Editing a minibinder against a cytochrome c domain

The target is a cytochrome c domain-containing protein from an Acidiferrobacteraceae bacterium. The site on it consists mostly of loops, with a few helical residues, and the binder, an 88-residue minibinder, meets it mainly through beta strands.

Target sequence: MLLTCFATNVQATTEAEQGFELARALCSRCHVIGDYNRMGGIGNSPSFPWMVKSLDWEERFRTFYTRRPHPVFVRVPGYPRWSDVDPYYPPFEIKPHEIELITEYAGTLR

Starting binder sequence: MRIFGLDIEVKEEPVILDEEEGLGILYHLKFDFKGHEIVAEATKGEKKSEVFILDNNNPILFFIVENAKDLEEVVEGILQELEEYFSQ

This is the structural model for those sequences.
């Protein structure tokens, strides 16, 4: 049985909810990710609602770890570390499927 | 090391910024600023140094220092931003 062949709205909602929890845990310290932290974030970090307005928003979410400052502290399995020196900001690992979940959540903000 | 009267812990390493910008330097800086434990992760390129700042492990700032020639000029830009940030 394929996971998606008989998927209901509950599965789609569940993926977006998982993406929200990942974004809250990993992104919300710097980014406004929605109503959750509308007054949060840091000044020059674009909000998720703003970022999803661009035509290439999905590709930019899927490749976020390649753009400064993320390579300093984001670790993606299968991709080489930018640096062998440990950063002072606590590094975190994010898997490709978790990036997809965050992207699913971000899509709900369009 | 001592820059502008501050004792700054410095770690540095070369990094490849991207294929277009080429080689840069990643600086990991730690110092006390007016009682705040500041961490700066600065990626210095030829024209732009992108700086990410923590205050006691809490992200507070992200900005660009334009055309910094060396670490001292990056730190000068950082201190200007910190002065402004804590002046509010």
């Amino acid at each position: 049985m394929l996971l998606t062949c008989f998927a209901t709205n509950v599965q789609a909602t569940t993926e977006a909810e998982q993406g929200f929890e990942l974004a809250r845990a990993l992104c919300s310290r710097c980014h406004v990710i929605g109503d959750y932290n509308r007054m949060g974030g840091i000044g020059n970090s674009p909000s998720f609602p703003w970022m999803v307005k661009s035509l290439d928003w999905e590709e930019r979410f899927r490749t976020f770890y390649t753009r400064r400052p993320h390579p300093v502290f984001v670790r993606v399995p299968g991709y080489p570390r930018w640096s062998d020196v440990d950063p002072y900001y606590p590094p975190f690992e994010i898997k490709p499927h978790e990036i997809e979940l965050i992207t699913e959540y971000a899509g709900t903000l369009r | 090391m001592r820059i502008f009267g501050l004792d700054i812990e410095v770690k540095e390493e070369p990094v490849i910024l991207d294929e277009e910008e080429g080689l840069g330097i990643l600086y990991h800086l730690k110092f006390d600023f007016k009682g705040h434990e500041i961490v700066a992760e600065a990626t210095k390129g030829e024209k732009k140094s992108e700086v990410f700042i923590l205050d006691n492990n809490n992200p507070i700032l992200f900005f660009i220092v334009e055309n910094a020639k060396d670490l001292e000029e990056v730190v000068e830009g950082i201190l200007q931003e910190l002065e402004e940030y804590f002046s509010q």

The target offers a nonpolar patch around C30, I42, P69, V72 and F73, a positive charge at R68, and a loop from W82 to Y89 that is rich in aromatic rings. All structures and binding outcomes here are computed, not measured. Each step edits the working design, meaning the best design so far, and is compared with it.

Step 1 makes the edit L26F in binder strand 3, where leucine rests against target V72. Should this variant be considered a downgrade from the starting design?

Result: Yes, a large predicted downgrade, so L26 stays. The variant cannot be placed on the target with confidence, leaving no contacts to interpret. The ring may be too bulky for this spot.

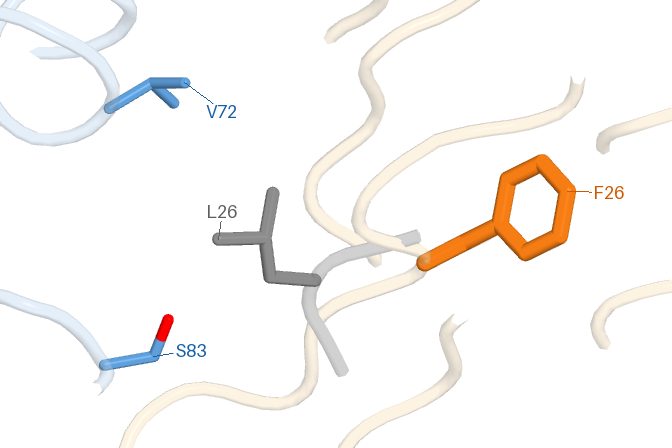
L26F near target V72 and S83, with the old side chain in gray, the new one in orange and target residues in blue. In every panel, a dashed line is a polar contact in that particular model; the discussion ignores those that don't recur across predictions.

Step 2 combines E13D and N57Y. Binder E13, in strand 2, hydrogen bonds to target S83 and touches V85, while binder N57, in a loop, makes a backbone hydrogen bond to target R29. Is the variant a stronger binder?

Result: Yes, it is predicted to be stronger, and both edits enter the working design. Those contacts persist, D13 adds a hydrogen bond to the backbone of target D84, and Y57 leans on target Y88. Either the shorter acid or the new ring could be responsible, since neither is tested alone.

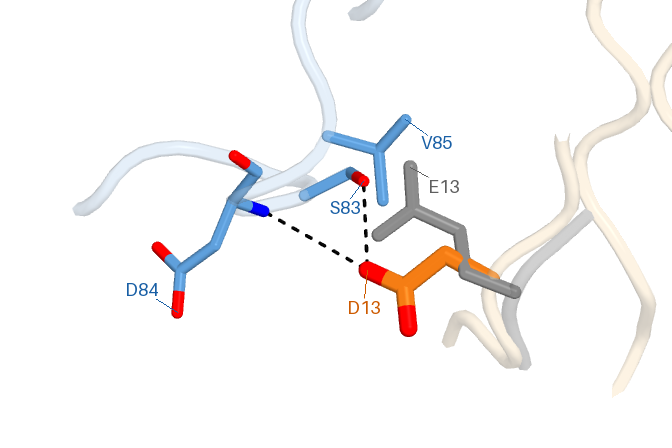
E13D beside target S83, D84 and V85.

Step 3 tries F62S in strand 6. The phenylalanine touches target P69, and its backbone hydrogen bonds to target N44. Which binds more strongly, the variant or the working design?

Result: The working design, by prediction, so F62 remains. Serine keeps the backbone bond and touches target I42 instead of P69. Its small polar side chain probably covers this nonpolar surface less well.

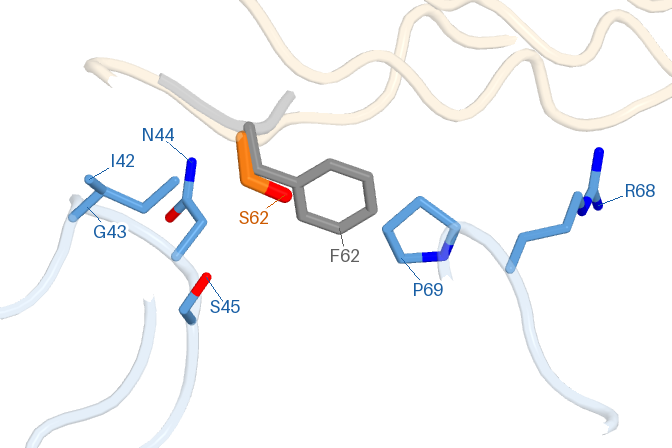
F62S among target I42, N44, S45, R68 and P69.

Step 4 is V15L in strand 2, where valine lies against target W82. Is this a downgrade from the working design?

Result: Yes, a computed downgrade, and V15 is kept. Leucine still meets W82, and binder L54 gains target Y88. However, binder K11 loses target D86 and Y88, and binder D13 loses target V85. The longer side chain may nudge the strand out of line with the target loop.

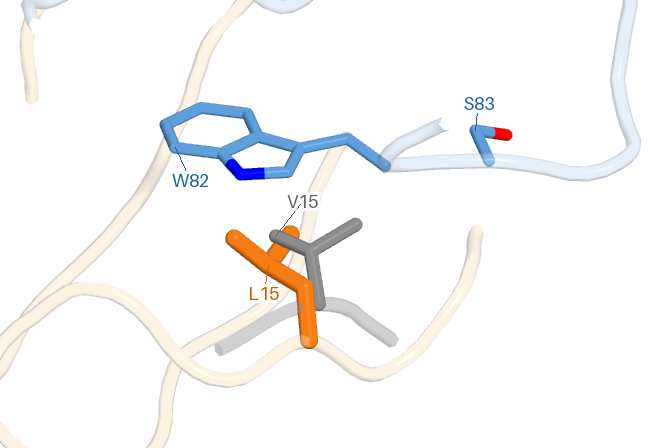
V15L next to target W82 and S83.

Step 5 introduces K11F in strand 2. The lysine lies along target V85 and Y88 and hydrogen bonds to the backbone of D86. Does the variant bind more strongly?

Result: No, it is modelled as weaker and is set aside. F11 retains only V85. Binder L54 gains target Y88, but binder D13 leaves V85 and binder E41 loses a hydrogen bond to the backbone of target Y89. Lysine likely suits this loop because it pairs a flexible nonpolar stem with a hydrogen-bonding tip.

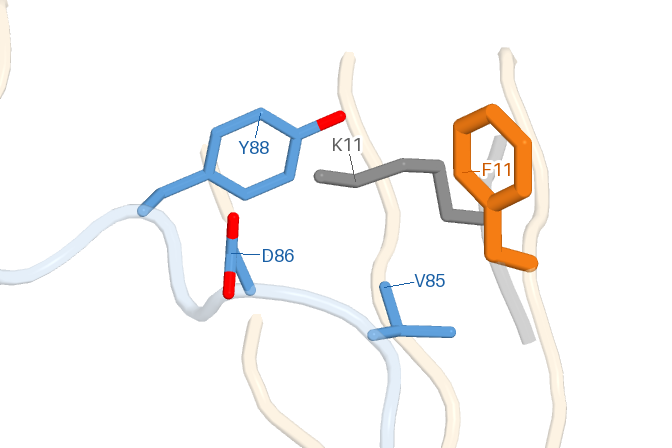
K11F with target V85, D86 and Y88.

Step 6 makes F52A in strand 5, where the ring sits among target C30, I42, P69, F73 and Y89. Ranked against the working design, how does the variant bind?

Result: The working design is predicted to bind far more strongly, so F52 stays. Alanine makes no lasting target contact. The backbone of binder K48 gains a bond to target R68, but binder Y57 and P59 lose their holds on target R29 and I42, respectively. Removing the ring probably leaves a hollow over the nonpolar patch.

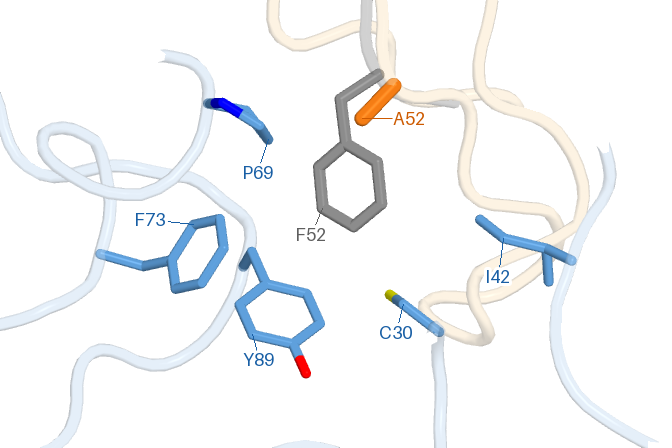
F52A amid target C30, I42, P69, F73 and Y89.

Step 7 tries T43I in strand 4. The threonine hydrogen bonds to target R68 and touches both R68 and W82. Should this count as a downgrade?

Result: No, it is a predicted upgrade, and T43I is carried forward. Isoleucine gives up the hydrogen bond but touches target P69 and V72 as well as R68 and W82. Among other shifts, binder D18 gains a salt bridge to R68, while binder L17 slips off that arginine and binder K48 brings a like charge near it. Fuller nonpolar contact, perhaps helped by the new salt bridge, seems to outweigh the costs.

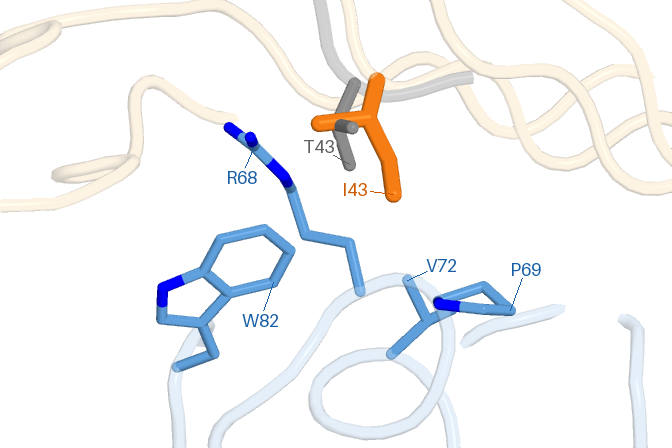
T43I with target R68, P69, V72 and W82.

Step 8 pairs K11I with L54W. Binder K11 contacts target V85, D86 and Y88, and binder L54, in strand 5, rests on target Y89. Is this variant a stronger binder?

Result: No, it is computed to be far weaker, and neither edit is kept. W54 reaches target Y88 and Y89, but I11 has no stable partner. Despite some new contacts elsewhere, binder D18 and E21 lose their salt bridges to target R68. The binder appears to sit differently, and the blame cannot be divided between the edits.

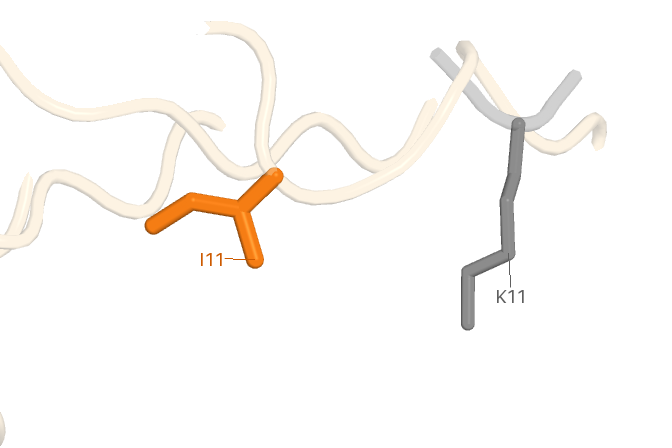
K11I, with the previous binder overlaid on the new pose and no target residues drawn.

Step 9 makes L54P, replacing the same leucine that rests on target Y89. Which binds more strongly, this variant or the working design?

Result: The working design, by a wide predicted margin, so L54 remains. Proline touches target Y88 and Y89, and binder F62 gains contact with target I42 and N44, but binder K11 loses its grip on target V85, D86 and Y88. Proline lacks a backbone amide hydrogen and fits strands poorly, so it may distort the sheet.

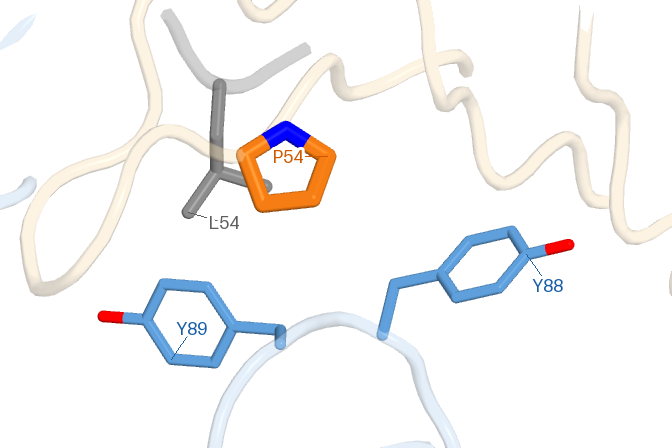
L54P beside target Y88 and Y89.

Step 10 is E41V in strand 4. The glutamate touches target V72 and P87 and hydrogen bonds to the backbone of Y88 and Y89. Is the variant a downgrade?

Result: No, a computed upgrade, and E41V joins the working design. Valine settles against target V72 and F73. Binder E9 now touches target Y88, and binder L17 trades target W82 for R68, which it touches and binds through a backbone hydrogen bond. A compact, strand-favoring side chain probably suits this nonpolar surface better than a charged one.

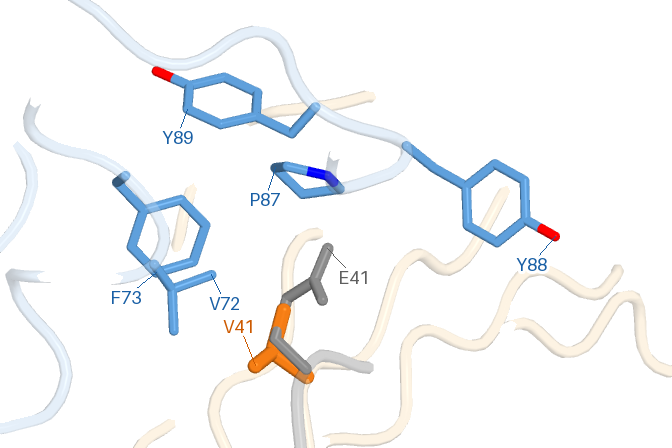
E41V among target V72, F73, P87, Y88 and Y89.

Step 11 combines L17I in strand 2 with E21L in strand 3. Both old residues engage target R68, the leucine by close contact and a backbone hydrogen bond, the glutamate by a salt bridge. Does the pair make a stronger binder?

Result: No, binding is predicted to weaken, and both edits are dropped. Both new residues touch R68, and I17 also meets target W82, but the hydrogen bond and salt bridge are gone. Either loss could explain the decline.

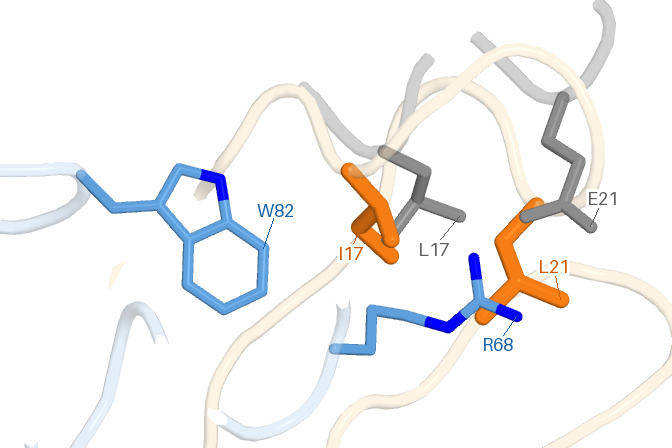
L17I and E21L near target R68 and W82.

Step 12 tries F63H in strand 6, where phenylalanine only grazes target N44. Which ranks as the stronger binder, the variant or the working design?

Result: Neither; they look equivalent in the prediction, and F63 stays. Histidine makes no persistent target contact, which suggests that this position adds little to the interface.

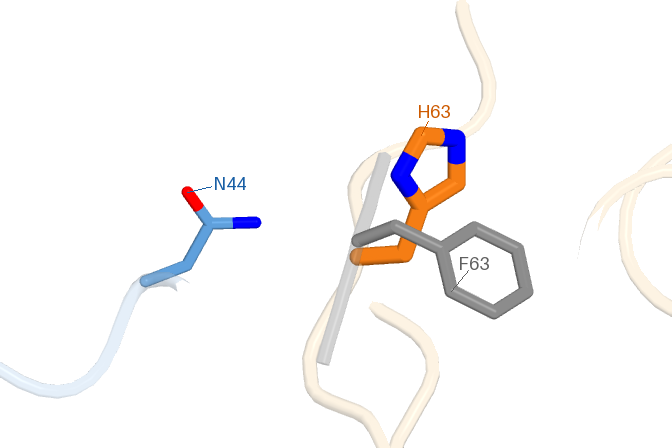
F63H near target N44.

Step 13 makes E50D in strand 5, where glutamate forms a salt bridge with target R68. Should the variant be considered a downgrade?

Result: Yes, a predicted downgrade, so E50 is retained. Aspartate keeps the salt bridge, but binder L17 loses its backbone bond to R68 and picks up target W82. The shorter acid may draw the arginine into a less favorable position.

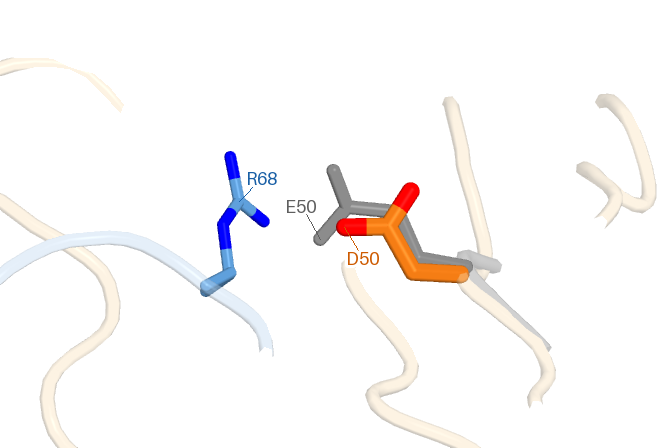
E50D beside target R68.

Step 14 introduces L17F, replacing the leucine that touches target R68 and bonds to it through the backbone. Is this a stronger binder?

Result: No, it is modelled as far weaker, and L17 stays. The ring meets target W82 instead of R68. Binder D18 loses its salt bridge to R68, binder I16 its backbone bond to W82, and binder H28 its contact with target V85. The added bulk probably displaces this part of strand 2.

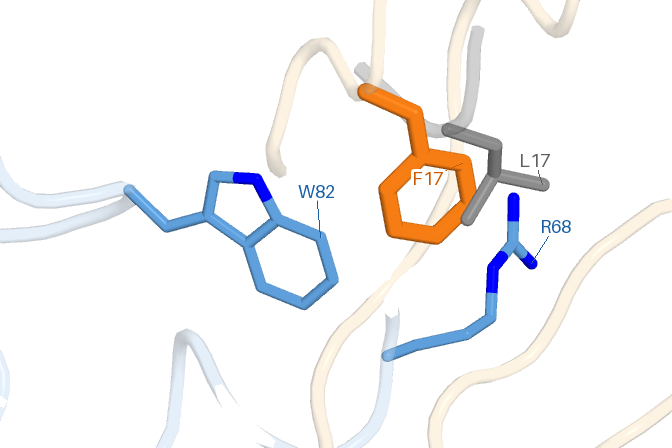
L17F with target R68 and W82.

Step 15 pairs E9V with F62M. Binder E9, in strand 2, touches target Y88, while binder F62 touches target N44 and makes a backbone hydrogen bond to it. Which binds more strongly, the variant or the working design?

Result: Neither; their computed binding is about equal, and the working design is unchanged. V9 still meets Y88, and M62 keeps the N44 contacts while adding target S45 and P69. Binder L17 and I43 lose side-chain contact with target R68 and P69, respectively. Both edits may be tolerated, or their effects may cancel.

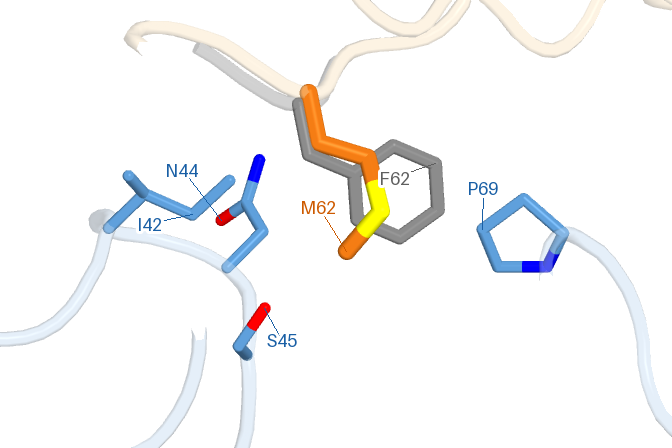
F62M among target I42, N44, S45 and P69.

Step 16 is L17W, again changing the leucine that lies against target R68 and hydrogen bonds to it. Is this a downgrade from the working design?

Result: Yes, a large predicted downgrade, and the edit is discarded. Tryptophan leaves R68 for target W82. Binder F62 gains target I42, but binder I16 loses its backbone bond to W82, and binder H28 comes away from target V85 and D86. As with phenylalanine, a large ring seems to unsettle the neighboring contacts.

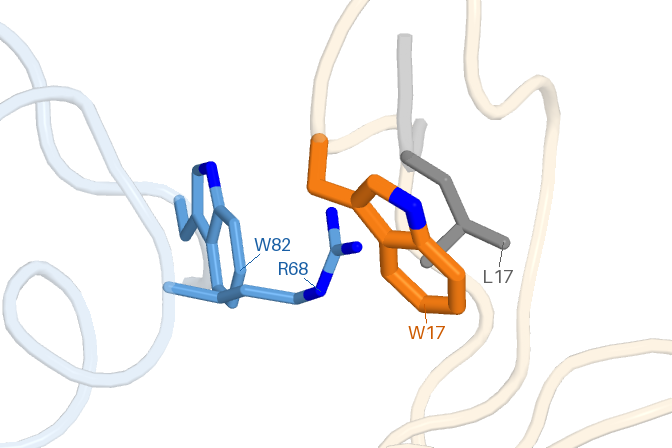
L17W with target R68 and W82.

The best design overall carries E13D, E41V, T43I and N57Y. It is predicted to bind far better than the start, and its interface is modelled with confidence.

Final binder sequence: MRIFGLDIEVKEDPVILDEEEGLGILYHLKFDFKGHEIVAVAIKGEKKSEVFILDNYNPILFFIVENAKDLEEVVEGILQELEEYFSQ

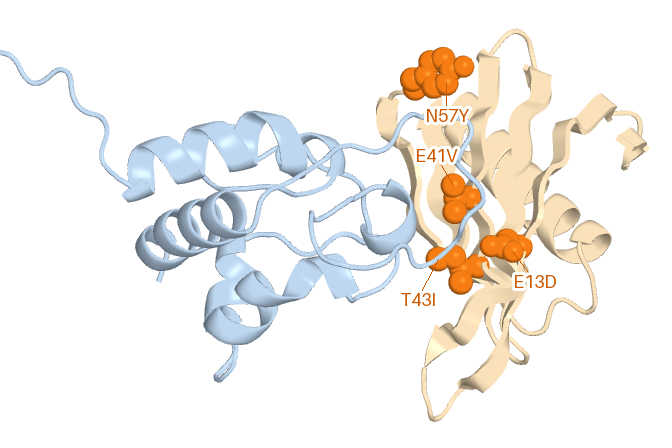
The whole final complex, with the target in pale blue, the binder in pale orange and the side chains that differ from the start as orange spheres.

The predictions favor a nonpolar center on the binder: an aromatic ring at 52 against target C30, I42 and F73, valine at 41 against target V72 and F73, and isoleucine at 43 against target R68, P69 and W82. At binder position 62, a sizable nonpolar side chain appears preferable to serine.

Around that center, they favor precisely placed polar contacts. Target R68 is best served by the binder acids D18, E21 and E50 and by the backbone of binder L17. The target loop from W82 to Y89 is matched by binder K11, V15 and L54, along with D13 and Y57, which are supported only as a pair.

The predictions argue against extra bulk at binder positions 15, 17 and 26, a nonpolar replacement for K11, a shorter acid at 50, removal of the ring at 52, and proline at 54.